# Reading a minibinder's interface with a lipocalin-like protein

The target is a lipocalin-like domain-containing protein from Mucilaginibacter.

Target sequence: MKSKFTFRTLLLNMLLFAAGSTAAFAQCDKAVTLTSSSTNYINREGEVRTKDEEVTVTINKTELTIIPGDVDKKMTGPISSNTCEWKVPFKEGKSVIKALLTRDGADRHATVTIEGKDGKVTMTFEAEETMGRKIQVVADKFE

Starting binder sequence: QQFSEAERRMLRQEMLQRMLRVLQEILDILEAIEAQSGGSASEELREMIREVTEMLDDTLIELV

Every structure and outcome here is a computed prediction, with nothing measured in a lab.

## Along helix 1 and the binder's tail

What's the likely effect of Q17M/E54D on the starting binder, our template? Prediction: likely no real change in binding.

In helix 1, the binder's Gln17 hydrogen bonds to the backbone of target Asp107. Methionine instead rests against target Arg108 and Glu129, perhaps an even trade. In helix 2, position 54 only grazes target Arg49 with either acidic side chain. The template stays as it is.

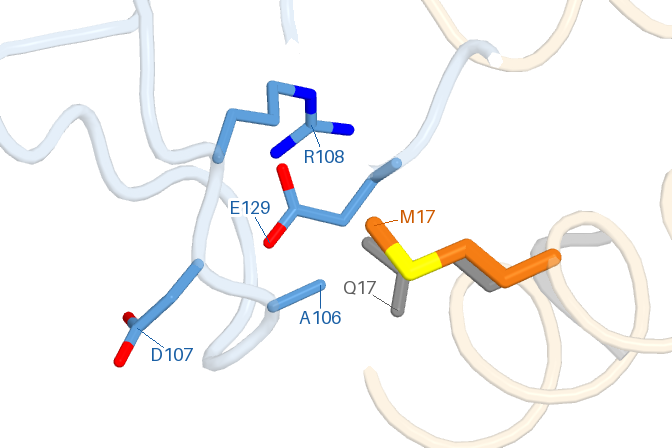
Q17M beside target Ala106, Asp107, Arg108 and Glu129, with the old side chain in gray, the new one in orange and the target's residues in blue. Throughout, dashed lines are the polar contacts of just the one model drawn; the description keeps to bonds found in a majority of the models.

Would L63I disrupt binding to the target? Prediction: no, binding looks undisturbed.

Leu63, at the end of helix 2, hydrogen bonds to target Arg103 and Arg108 through its backbone. Isoleucine keeps those bonds, which probably explains the tolerance. Binder Gln17 also gains contact with target Glu129, to no clear benefit, and the template keeps its leucine.

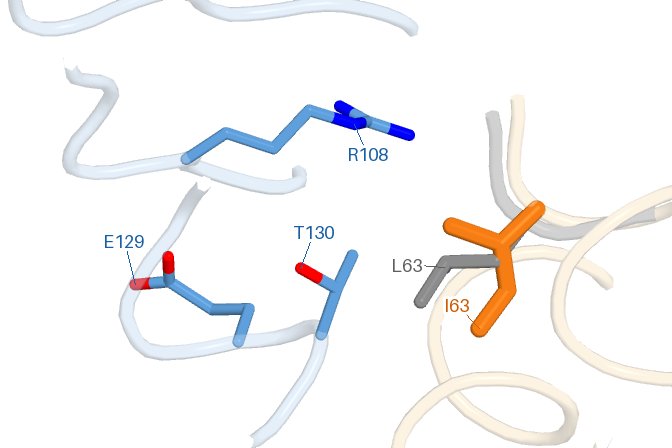
L63I with target Arg108, Glu129 and Thr130.

True or false: L20K/D57S would boost the binder's affinity for the target. Prediction: false; affinity drops sharply.

The binder's Leu20 lies against target Thr130 and Met131, while its Asp57 touches target Arg49 and sits near the like-charged Glu47. This candidate cannot be placed reliably, so its contacts are unknown. A charge replacing leucine's nonpolar surface is a plausible cost, but either substitution could be responsible. Neither is kept.

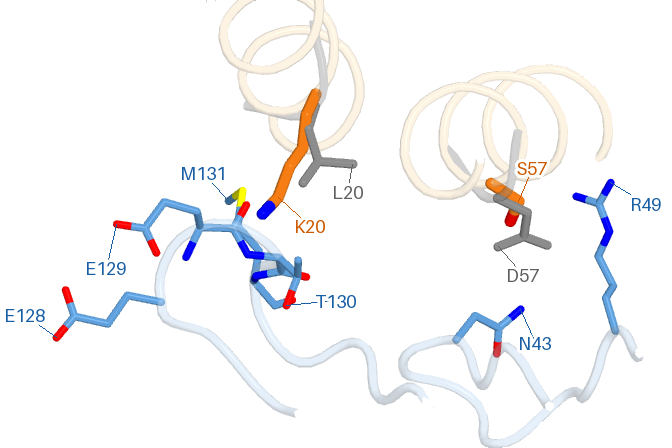
L20K/D57S laid onto the template's pose, with target Asn43, Arg49, Glu129, Thr130 and Met131.

What's the likely effect of Q24I? Prediction: likely a loss in binding.

Gln24 in helix 1 leans on target Met131 and hydrogen bonds to target Arg133. Isoleucine's side chain cannot make that bond, which may account for the loss, although its modelled position is uncertain. Gln24 stays.

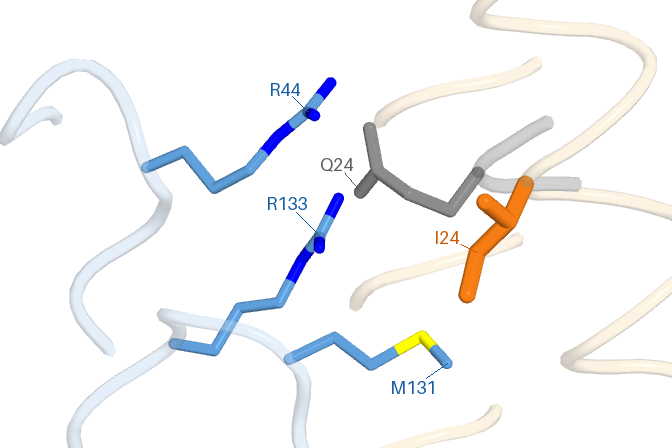
Q24I near target Arg44, Met131 and Arg133.

Would V64D disrupt binding? Prediction: yes, binding is weakened.

Val64, the binder's last residue, sits just beyond helix 2 against target Ile135. No dependable arrangement emerges with aspartate, but a small, charged side chain is presumably a poor partner for that hydrophobic surface. The candidate is set aside.

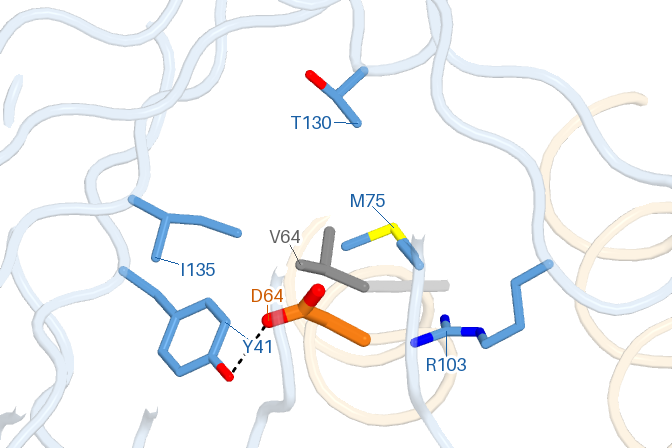
V64D among target Tyr41, Met75, Arg103, Thr130 and Ile135.

## Helix 2's glutamates and the start of helix 1

True or false: E62N would raise affinity. Prediction: false; affinity goes down.

The binder's Glu62 only brushes target Arg103, and the candidate's placement is unclear. Losing a negative charge near arginine might matter, but the contacts don't really explain this result. The template retains Glu62.

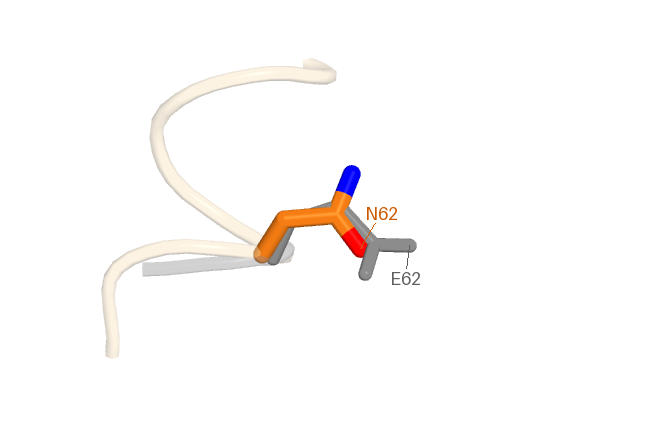
E62N, with no target residue close enough to be drawn.

What's the likely effect of M10N? Prediction: likely weaker binding.

Met10 in helix 1 covers the target's loop at Asp104 and Gly105. Asparagine is shorter and more polar, so it may cover the loop less well, though there is no trustworthy structure to confirm that. It isn't carried forward.

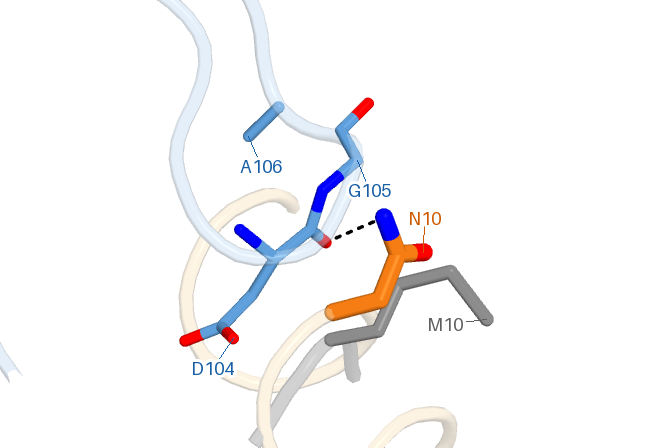
M10N next to target Asp104, Gly105 and Ala106.

Would E54R disrupt binding to the target? Prediction: no, binding looks much the same.

Like glutamate, arginine at binder position 54 hardly reaches target Arg49. That even a charge reversal makes little difference suggests this position lies at the fringe of the interface. The template is unchanged.

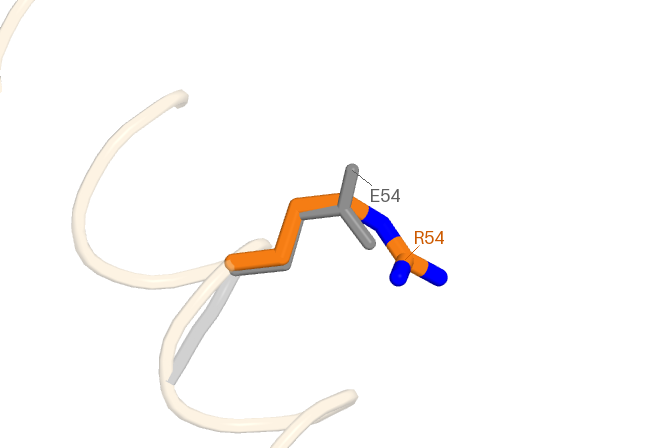
E54R, with no target residue near enough to appear.

True or false: R9N would strengthen binding. Prediction: false; affinity falls.

Arg9 in helix 1 lies against target Asp104 and forms a salt bridge with it. Asparagine lacks both the charge and the reach, a likely reason for the loss, although this candidate's own contacts are uncertain. Arg9 remains.

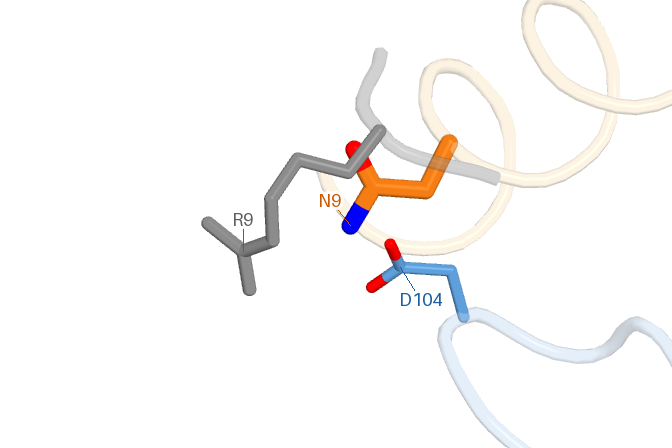
R9N opposite target Asp104.

## Across the binder's helices

What's the likely effect of Q17F? Prediction: likely a large gain in binding.

The binder gives up Gln17's hydrogen bond to the backbone of target Asp107, and Phe17 settles against target Ala106, Arg108 and Glu129. Charged residues have nonpolar stretches that a flat ring can cover. Methionine also reaches Arg108 and Glu129 in Q17M/E54D without a predicted gain, so the ring's breadth and rigidity may matter more than hydrophobicity alone. This candidate becomes the template.

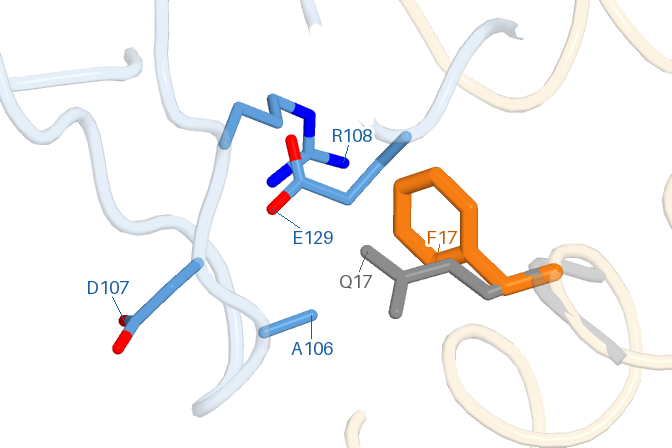
Q17F with target Ala106, Asp107, Arg108 and Glu129.

Would L20Q/I61R disrupt binding? Prediction: yes, binding suffers.

Binder Gln20 keeps leucine's contact with target Thr130, adds Met131 and Arg133, and hydrogen bonds to Arg133 and the backbone of Glu129. Binder Arg61 stays against target Tyr41, as isoleucine does, and forms a salt bridge with Glu53, but approaches the positive Lys51.

Elsewhere, binder Glu62 gains a salt bridge to target Lys73 and a backbone hydrogen bond to Arg103, while binder Val64 trades target Tyr41 for Phe125. The added bonds don't explain a loss. Stripping water from polar groups, or repulsion from Lys51, may outweigh them. Both substitutions are dropped.

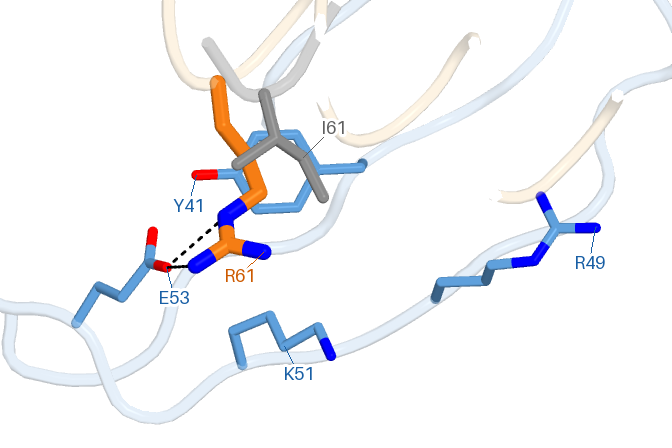
I61R among target Tyr41, Arg49, Lys51 and Glu53.

True or false: M10Y/T53R would boost affinity. Prediction: true, affinity goes up.

In the current template, Met10 touches target Asp104, whereas tyrosine spans both Asp104 and Gly105. On helix 2, Thr53 scarcely meets target Asn43 and Glu47, while the longer arginine reaches the oppositely charged Glu45. Binder Asp57 loses its contact with target Arg49. Better loop coverage and charge pairing could each contribute, but their shares can't be separated. Both substitutions join the template.

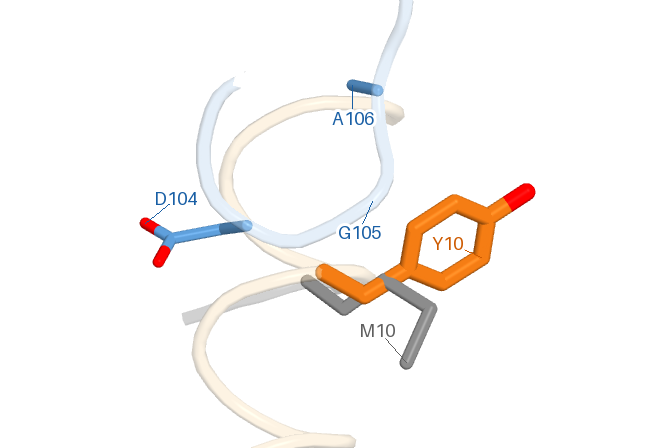
M10Y beside target Asp104, Gly105 and Ala106.

What's the likely effect of E43P? Prediction: likely no real change in binding.

Neither glutamate nor proline at binder position 43 makes lasting contact with the target. Proline often breaks helices, but may be tolerated this near the start of helix 2. The template keeps Glu43.

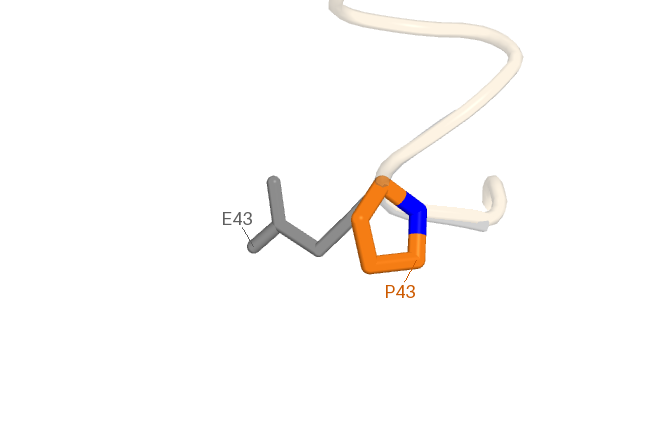
E43P, with no target residue within drawing range.

## The target's strands around Tyr41

Would V64W disrupt binding to the target? Prediction: no, it enhances binding.

The template's Val64 touches target Tyr41 and Ile135, and its backbone hydrogen bonds to Arg103. Tryptophan preserves all this, extends to target Val55, Ile66, Pro68, Met75 and Phe125, and hydrogen bonds to Glu53. It seems to fill a largely hydrophobic pocket that valine only partly occupies, which also fits aspartate's poor showing.

Meanwhile, binder Tyr10 gains contact with target Ala106, and binder Gln13 now touches target Arg103 and bonds to its backbone. Trp64 enters the template.

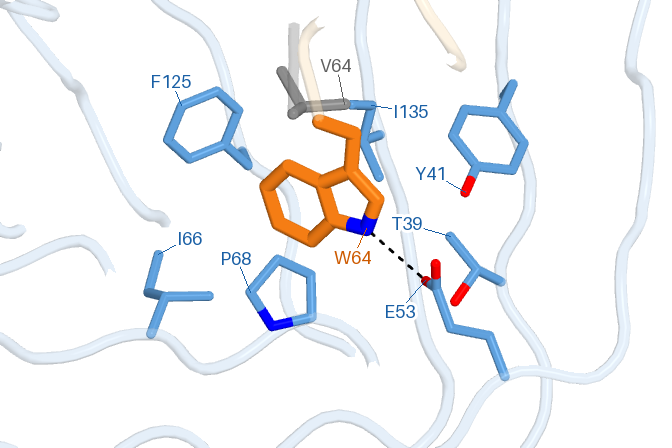
V64W with target Thr39, Tyr41, Glu53, Ile66, Pro68, Phe125 and Ile135.

True or false: L60K would increase affinity. Prediction: false; affinity falls steeply.

Leu60 in helix 2 nestles among target Tyr41, Thr130, Arg133 and Ile135. Lysine retains only Arg133 from that group, while hydrogen bonding to the backbone of target Ile42. Binder Leu63 picks up target Thr130, and binder Leu20 loses Arg133. The new bond probably cannot repay the lost hydrophobic packing. Leu60 stays.

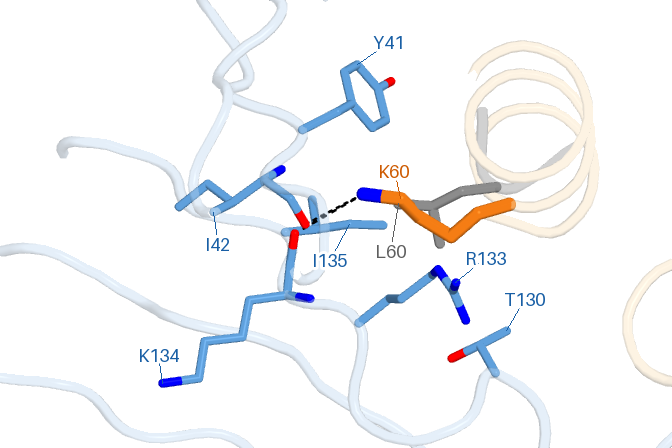
L60K amid target Tyr41, Ile42, Thr130, Arg133, Lys134 and Ile135.

## Helix 1 and the target's arginines

What's the likely effect of Q13D/Q24M? Prediction: likely a large loss in binding.

Binder Gln13 touches target Arg103 and Ala106, hydrogen bonding to Arg108 and the backbone of Arg103. Aspartate replaces these contacts with salt bridges to both arginines. Binder Gln24 hydrogen bonds to target Arg44 and Arg133; methionine lies against them and keeps the contact with Met131, but loses the bonds.

The binder also gains a salt bridge from Asp28 to target Arg44 and a contact from Leu56 to target Arg133. The glutamines' hydrogen bonds may be worth more than all these replacements, though neither substitution can be blamed alone. The template stands.

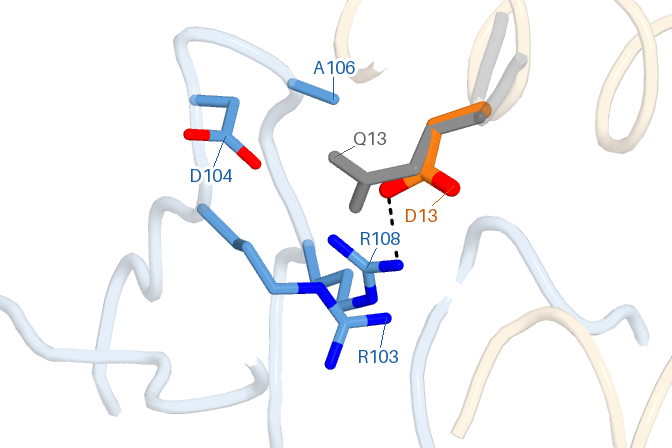
Q13D near target Arg103, Asp104, Ala106 and Arg108.

## The whole interface

The best design overall carries M10Y/Q17F/T53R/V64W. It has a confidently modelled interface and is predicted to bind far better than the starting binder.

Final sequence: QQFSEAERRYLRQEMLFRMLRVLQEILDILEAIEAQSGGSASEELREMIREVREMLDDTLIELW

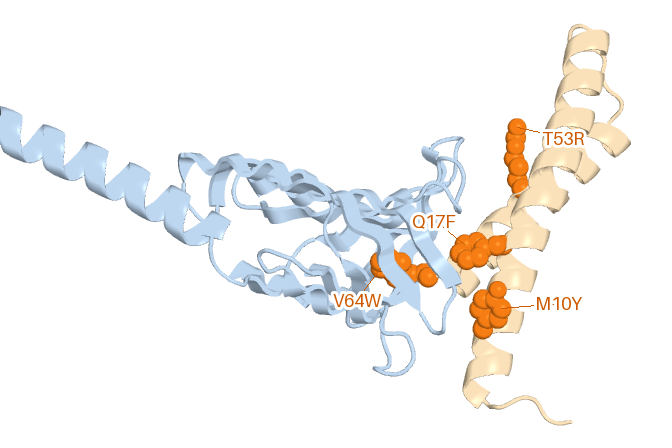
The final complex, with the target in pale blue, the binder in pale orange and the side chains that differ from the start as orange spheres.

Against this target, the predictions favor aromatic side chains at binder positions 17 and 64: phenylalanine against target Arg108 and Glu129, and tryptophan in the pocket around Tyr41, Phe125 and Ile135. They favor leucine at 60 and, on the less direct evidence of paired substitutions, nonpolar residues at 20 and 61.

Around that core, they favor Arg9 facing target Asp104, and Tyr10 together with Arg53, which forms a salt bridge with target Glu45 in the final model. The binder's Gln13 and Gln24 look worth keeping for their hydrogen bonds, as does Glu62 for less clear reasons. Positions 43, 54 and 63 tolerate the substitutions tried.

The changes to avoid are lysine at 60, aspartate at 64, asparagine at 9, 10 or 62, and probably nonpolar residues at 24. An extra salt bridge is no assurance of better predicted binding when it comes at the expense of nonpolar side chains or well-placed hydrogen bonds.